# Mutations in a minibinder against an HGPRTase-like protein

The target was an HGPRTase-like protein.

Target sequence: MDRLKQSLLDAPIIEKDGYHYFVHPISDGVPMLEPELLREIVIRIIRKAELDEVDKIVTPAAMGIHISTAVSLMTDIPIVVIRKREYGLPGEVALSQETGYSENEMYINDVHEGDRVLVLDDVLSTGGTLRAITDALEQTGADVADVLAVIKKAGPNELDDTDMDVRTLINVDVADGEVVVVDDQGDH

Starting binder sequence: RKKIRKIYIYLAFKFLVPSKEILTLDEFIDKALEEAKKVDAEELEKKREEIKAFIKFLYPFYLQAQ

The two are predicted to dock like this:
Amino acid sequence: MDRLKQSLLDAPIIEKDGYHYFVHPISDGVPMLEPELLREIVIRIIRKAELDEVDKIVTPAAMGIHISTAVSLMTDIPIVVIRKREYGLPGEVALSQETGYSENEMYINDVHEGDRVLVLDDVLSTGGTLRAITDALEQTGADVADVLAVIKKAGPNELDDTDMDVRTLINVDVADGEVVVVDDQGDH
Amino acid sequence: RKKIRKIYIYLAFKFLVPSKEILTLDEFIDKALEEAKKVDAEELEKKREEIKAFIKFLYPFYLQAQ
Repeated sequence: MDRLKQSLLDAPIIEKDGYHYFVHPISDGVPMLEPELLREIVIRIIRKAELDEVDKIVTPAAMGIHISTAVSLMTDIPIVVIRKREYGLPGEVALSQETGYSENEMYINDVHEGDRVLVLDDVLSTGGTLRAITDALEQTGADVADVLAVIKKAGPNELDDTDMDVRTLINVDVADGEVVVVDDQGDH
Repeated sequence: RKKIRKIYIYLAFKFLVPSKEILTLDEFIDKALEEAKKVDAEELEKKREEIKAFIKFLYPFYLQAQ
């Protein structure tokens, strides 16, 4: 079960504005996402995440959707997708923003008080999105059973000063134009 | 919460780990149905065909976990 690790080690790297970014099927949708890679990720999520009595998987669009869909099919747990589209439905909650620019605001629908939820995302980078999601879920009165991201990018993030723990499958960095594995958490 | 969900999660947890022998599809179906019965025999009898379809869906994941 080393497909996730190897796919990251082999990932294309691009440079933009002086920064190096890896490009990966899970985080970017390119290169092609092979079924074998997605199956490995699903197996690892099921083995690692707290799934007991979970009512809903909550995931942000876009790159959390395909992972969450596959987990949903394996567990019979429904998914809730957080989108930029505001519908104005009763109980809709907006994600908080650190800036005054609301044009990129995202919205949660169909999460209710007492729901037990798994938050599932593709990449933990700055942690701002996951912090905003968990804050908004607390506003609904939902119980956040676990928070998981497939890939963690090394570096300081907004979660370092909080009690919030995010489970990850693999931790990576980009050093000297190459992806390096910091920690592979595939073992339980 | 749905009873079938408990069966699905249990089967995934039970079979998505390395084992000494790799089962054929027919052997896997028989074993997985036996395990599902231990979780909830009544739900298995109600939804046998749906659970069997899930077991077949699970098989390529089982193979890859070996």

All structures and changes in binding described here were computed, and none was measured.

## 1. F61M+A65P

The first candidate altered two residues in binder helix 3. Phe61 lay against target Arg39, Val42, Ile43 and Met74, while Ala65 only grazed target Ile43. Predicted binding was weaker, and the starting design was retained. The candidate could not be placed reliably on the target. Losing the aromatic ring may have loosened the packing, and proline may have disturbed the end of the helix.

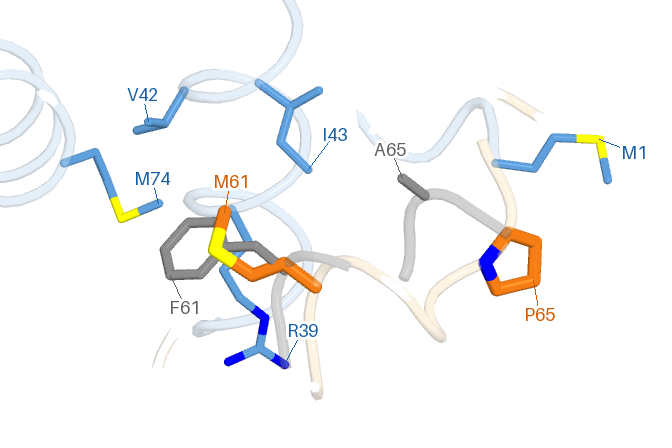
F61M+A65P, with old side chains in gray, new ones in orange, and target Met1, Arg39, Val42, Ile43 and Met74 in blue. Each close-up shows one of several predicted models, with close polar atoms joined by dashes; the text follows the consensus of the predictions, so the two can differ.

## 2. R5D

Arg5, in binder helix 1, hydrogen-bonded to the backbone of target Asp76 and rested against Asp76 and Ile77. With aspartate here, predicted binding was much weaker, and the mutation was dropped. No dependable pose emerged. Aspartate's side chain cannot donate that hydrogen bond, and its negative charge was probably unfavorable beside target Asp76.

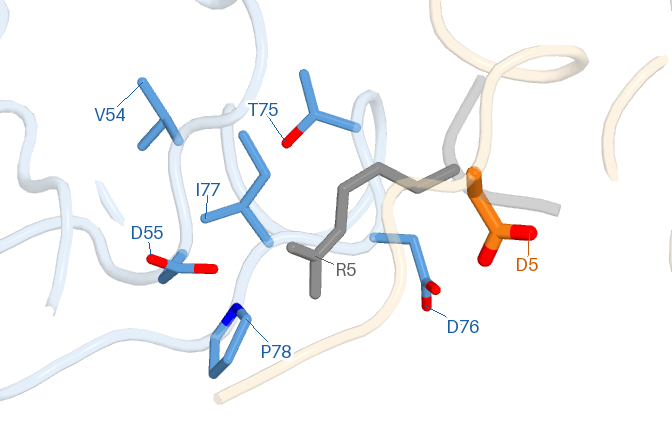
R5D, superimposed on the earlier design's pose, near target Asp55, Thr75, Asp76 and Ile77.

## 3. A12Y

Ala12, further along binder helix 1, touched target Ile46. Tyrosine gave weaker predicted binding and was not kept. Its contacts could not be assigned with confidence, but a large ring may have been hard to fit where a methyl group had sufficed.

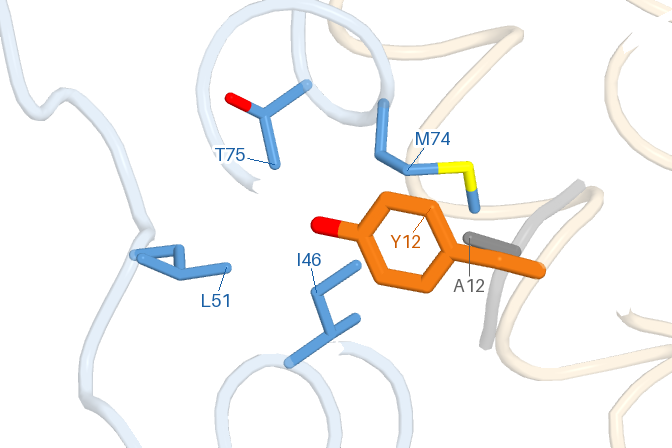
A12Y beside target Ile46, Leu51, Met74 and Thr75.

## 4. Y8F+F54V

Tyr8 in binder helix 1 contacted target Thr75 and Asp76, and Phe54 in helix 3 contacted target Met74. Predicted binding was essentially unchanged, so the starting design remained the best design so far.

Binder Phe8 kept the tyrosine's contacts, suggesting that the hydroxyl contributed little, while Val54 only brushed target Leu73. Binder Lys2 moved its salt bridge from target Asp76 to Asp55, and binder Leu16 gained a backbone hydrogen bond to target Arg47.

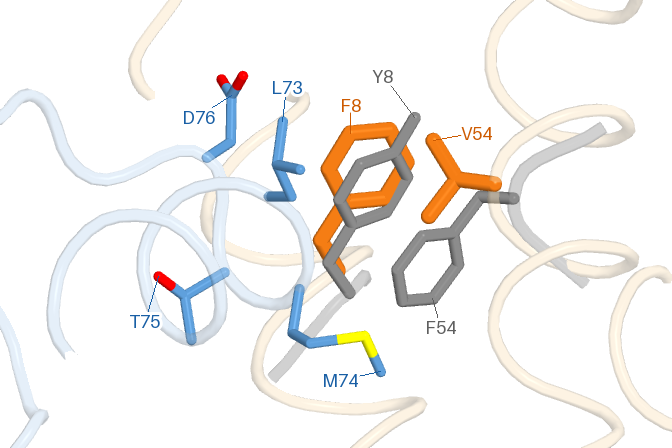
Y8F+F54V with target Leu73, Met74, Thr75 and Asp76.

## 5. Y8H

Histidine replaced binder Tyr8, the helix 1 residue lying over target Thr75 and Asp76. Predicted binding was stronger, and this candidate became the best design so far.

His8 preserved that packing and added a hydrogen bond to the backbone of target Met74. The shorter ring probably placed a donor where neither tyrosine nor phenylalanine could. Elsewhere, binder Ala12 shifted from target Ile46 to Met74, and binder Lys2 lost its salt bridge to target Asp76.

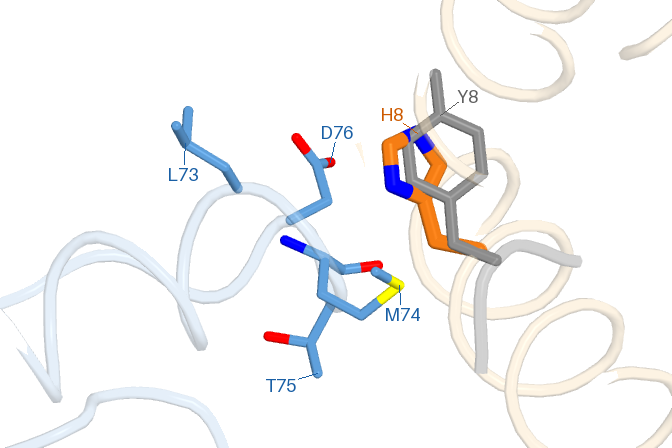
Y8H with target Leu73, Met74, Thr75 and Asp76.

## 6. H8Y+Q64F

This candidate returned binder His8, bonded to the target's Met74 backbone, to tyrosine. It also replaced Gln64 in helix 3, which hydrogen-bonded to target Arg39 and the backbone of target Glu36. The pair made predicted binding much weaker and was discarded.

The binding geometry was uncertain. The reversion presumably gave up the preceding gain, and the size of the drop suggested a further cost from phenylalanine, which cannot reproduce glutamine's side-chain hydrogen bonds.

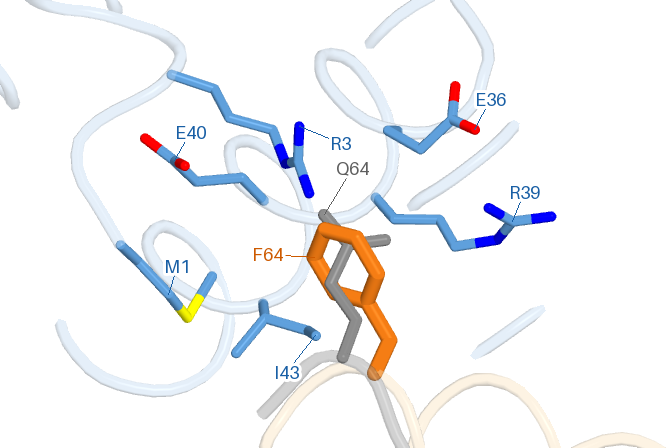
Q64F near target Glu36, Arg39, Glu40 and Ile43.

## 7. Q64L+A65T

Two neighbors in binder helix 3 were mutated: Gln64, the hydrogen-bond partner of target Glu36 and Arg39, and Ala65, at the edge of target Ile43. Much weaker binding was predicted, and neither mutation was retained. No trustworthy complex was obtained. Leucine's lack of polar side-chain atoms was one plausible cause, and threonine's lower helix propensity another.

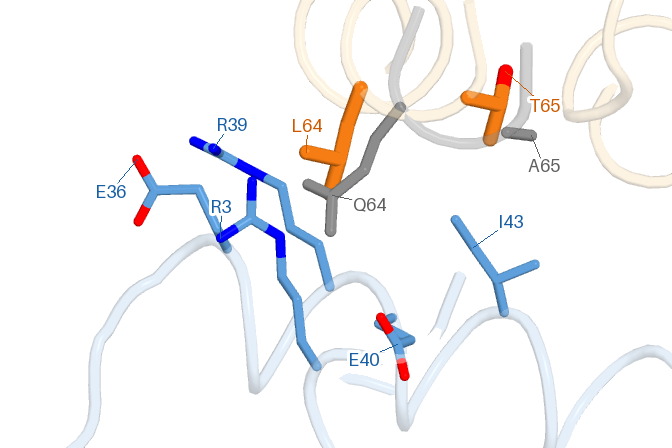
Q64L+A65T near target Glu36, Arg39, Glu40 and Ile43.

## 8. F61Q

Glutamine replaced binder Phe61, whose ring covered target Arg39, Val42, Ile43 and Met74. Predicted binding became much weaker, so phenylalanine stayed. Although the new contacts were unresolved, a smaller, polar side chain probably suited this largely hydrophobic patch poorly.

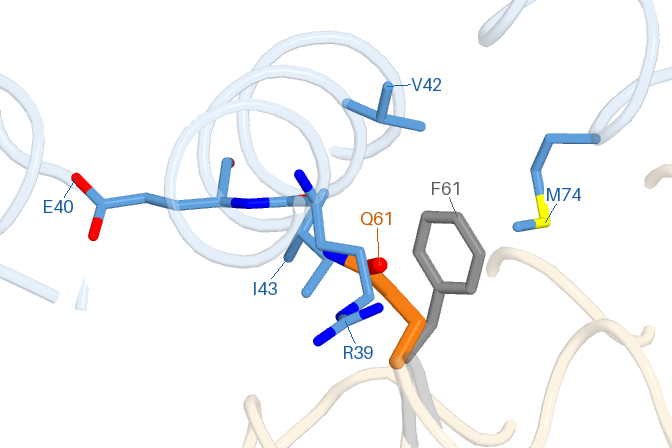
F61Q, superimposed on the earlier design's pose, with target Arg39, Val42, Ile43 and Met74.

## 9. F13K+L33F

Phe13 in binder helix 1 made a backbone hydrogen bond to target Arg47, whereas Leu33 in helix 2 had no persistent target contact. Together the mutations gave much stronger predicted binding, and both joined Y8H in the best design so far.

Binder Lys13 hydrogen-bonded to the backbones of target Ile46 and Ala49 and lay against target Leu51. Binder Ile9 also reached that leucine. Binder Leu16 gained packing against target Ile46 and a backbone hydrogen bond to target Arg47, while binder Pro60 lost contact with target Arg39.

The lysine amine may have satisfied carbonyls exposed where a target helix gives way to a loop. Phe33 still made no lasting target contact, but it could have affected the binder's fold, so the gain could not be assigned to either mutation alone.

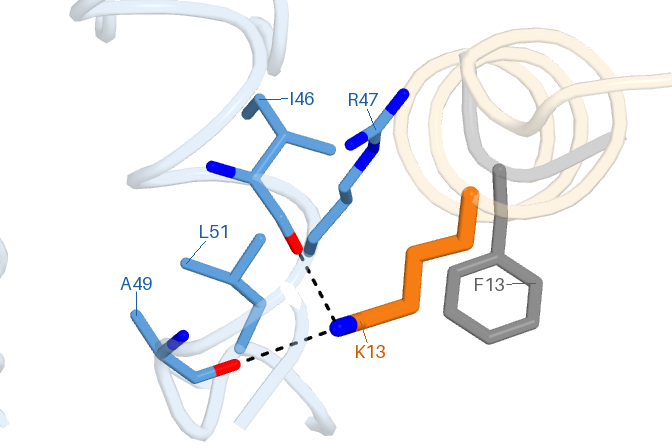
F13K with target Ile46, Arg47, Ala49 and Leu51.

## 10. A12F+F54I

Binder Ala12 and Phe54 both contacted target Met74, from helices 1 and 3 respectively. This candidate was set aside because its predicted binding was much weaker.

Binder Phe12 reached target Ile46 and Met74, but Ile54 had no stable target contact. Binder Phe57 and Leu58 also lost target Leu73 and Met74, respectively. Extra bulk at position 12 may have pushed helix 3 away, consistent with A12Y, although F54I could also have contributed.

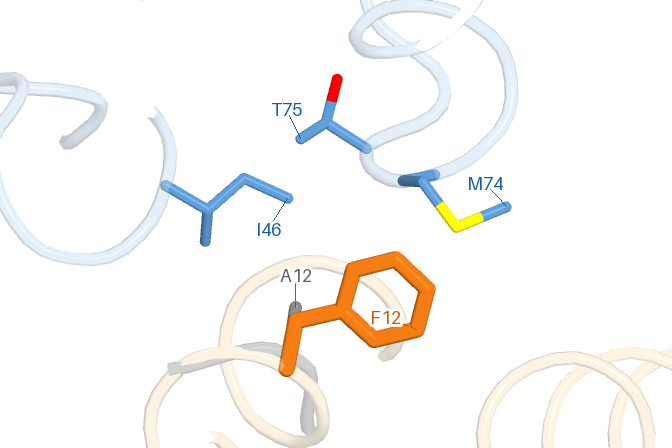
A12F beside target Ile46, Met74 and Thr75.

## 11. I9Y+Q64H

Ile9 in binder helix 1 sat among target Leu51, Thr75 and Ile77. Binder Gln64 bonded to target Glu36 and Arg39 and touched Ile43. The prediction was for much weaker binding, and the pair was dropped.

Binder Tyr9 contacted target Leu51 and Asp52, perhaps because it did not fit the isoleucine's space. Binder His64 touched more of the target but traded the earlier hydrogen bonds for bonding to target Glu40. Binder Lys2 lost its salt bridge to target Asp55, and target Met74 lost its hydrogen bond from binder His8 and its contact with Ala12.

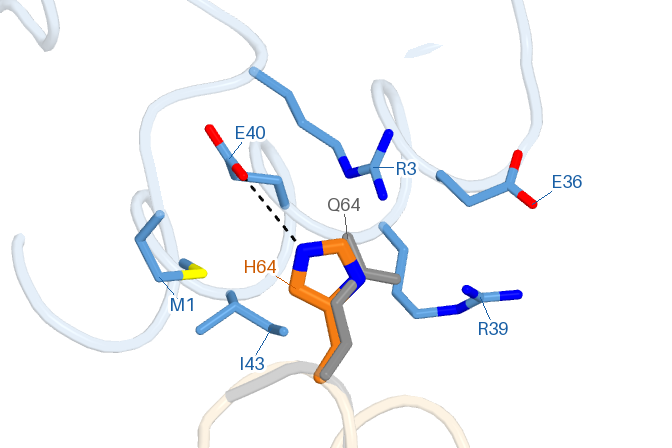
Q64H with target Arg3, Glu36, Arg39, Glu40 and Ile43.

## 12. L16D+F54L

Leu16, in the loop after binder helix 1, lay against target Ile43 and Ile46 and made a backbone hydrogen bond to target Arg47. Binder Phe54 touched target Met74. Predicted binding proved much weaker, leaving the best design so far unchanged.

Binder Asp16 formed a salt bridge with target Arg47 and kept Ile43 but lost Ile46, while binder Leu54 scarcely reached target Met74. Among other shifts, binder Lys2 gained a salt bridge to target Glu53, and binder Lys13 lost its hydrogen bond to target Ile46. The new charge pairs apparently did not compensate for the lost packing and bonding.

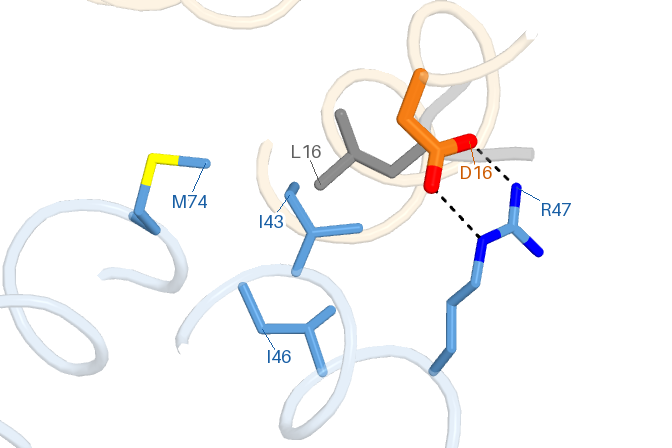
L16D with target Ile43, Ile46, Arg47 and Met74.

## 13. K13F+F61R

Binder Lys13, bonded to the target backbone at Ile46 and Ala49, reverted to phenylalanine. Arginine replaced binder Phe61 over target Arg39, Val42, Ile43 and Met74. Binding was predicted to be much weaker, and neither mutation was carried forward.

No reliable arrangement was found. Losing the lysine's hydrogen bonds and placing a positive charge on a hydrophobic patch beside target Arg39 were both plausible penalties, but they could not be separated.

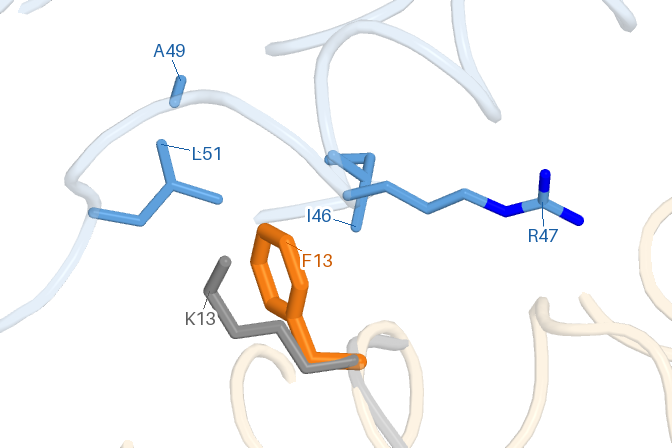
K13F, superimposed on the earlier design's pose, with target Ile46, Arg47, Ala49 and Leu51.

## 14. L16W+F54L

Tryptophan replaced binder Leu16, which touched target Ile43, Ile46 and Arg47, and leucine replaced binder Phe54 beside target Met74. Much weaker predicted binding ruled out this candidate.

Binder Trp16 rested on target Ile43 and Arg47, without the Ile46 contact or the backbone hydrogen bond. Binder Leu54 hardly met target Met74, and binder Ala12 and Ala65 lost their target contacts. Binder Glu50 also came near the like-charged target Asp76. Either mutation may have shifted how the binder sat.

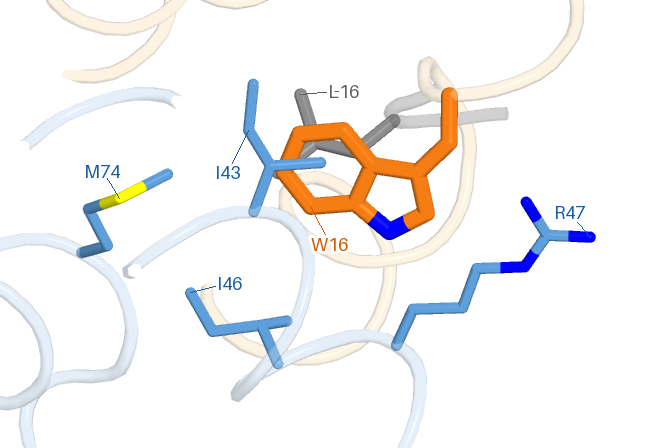
L16W with target Ile43, Ile46, Arg47 and Met74.

## 15. Q64H

Here the only mutation was at binder Gln64, which hydrogen-bonded to target Arg39 and the Glu36 backbone. Predicted binding was weaker, and glutamine was retained.

Histidine again bonded to target Glu40 instead. Binder His8 lost its hydrogen bond to target Met74, and binder Ile9 and Ala12 lost target Leu51 and Met74, respectively. Accommodating the ring may therefore have unsettled helix 1 on the target. The larger drop in candidate 11 suggested that I9Y had carried an additional cost.

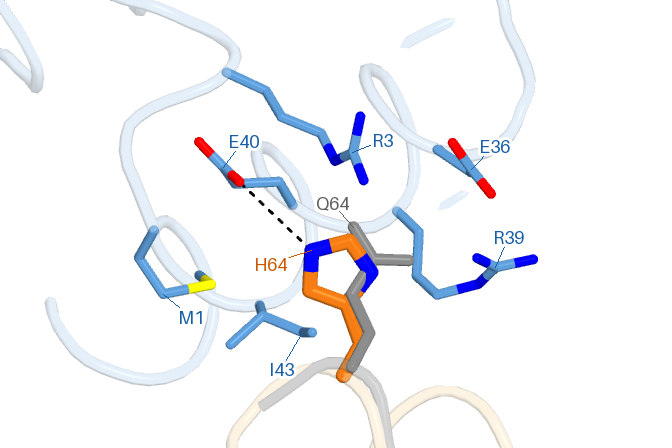
Q64H beside target Arg3, Glu36, Arg39, Glu40 and Ile43.

## Final design and target preferences

The best design overall was candidate 9, carrying Y8H+F13K+L33F. Its interface was modelled with confidence, and its predicted binding was much stronger than that of the starting design.

Final binder sequence: RKKIRKIHIYLAKKFLVPSKEILTLDEFIDKAFEEAKKVDAEELEKKREEIKAFIKFLYPFYLQAQ

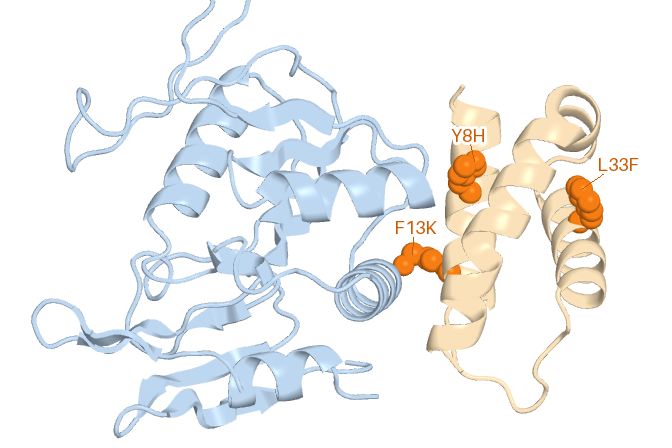
The final complex, with the target in pale blue, the binder in pale orange, and side chains that differ from the start as orange spheres.

The predictions favored hydrogen-bond donors able to reach the target backbone: binder Arg5 to target Asp76, His8 to Met74, Lys13 to Ile46 and Ala49, and Gln64 to Glu36. The support for Lys13 was less direct, since it arrived together with Phe33. Binder Arg1 and Lys2 supplied positive charges opposite target Asp76 and Asp55, although neither was varied.

For hydrophobic packing, the predictions favored an aromatic ring at binder position 61, against target Val42, Ile43 and Met74. They also favored a small residue at binder position 12 and, judging from paired mutations, medium-sized aliphatic residues at 9 and 16. Binder Phe54, Phe57 and Leu58 gathered around target Met74, but the need for Phe54 remained uncertain because valine was tolerated in one pair.

Predicted binding was weaker with an acid at binder position 5, a large ring at 12, a polar residue at 61, or any tested replacement of Gln64. An added contact or salt bridge was not enough when the surrounding packing and backbone hydrogen bonds gave way.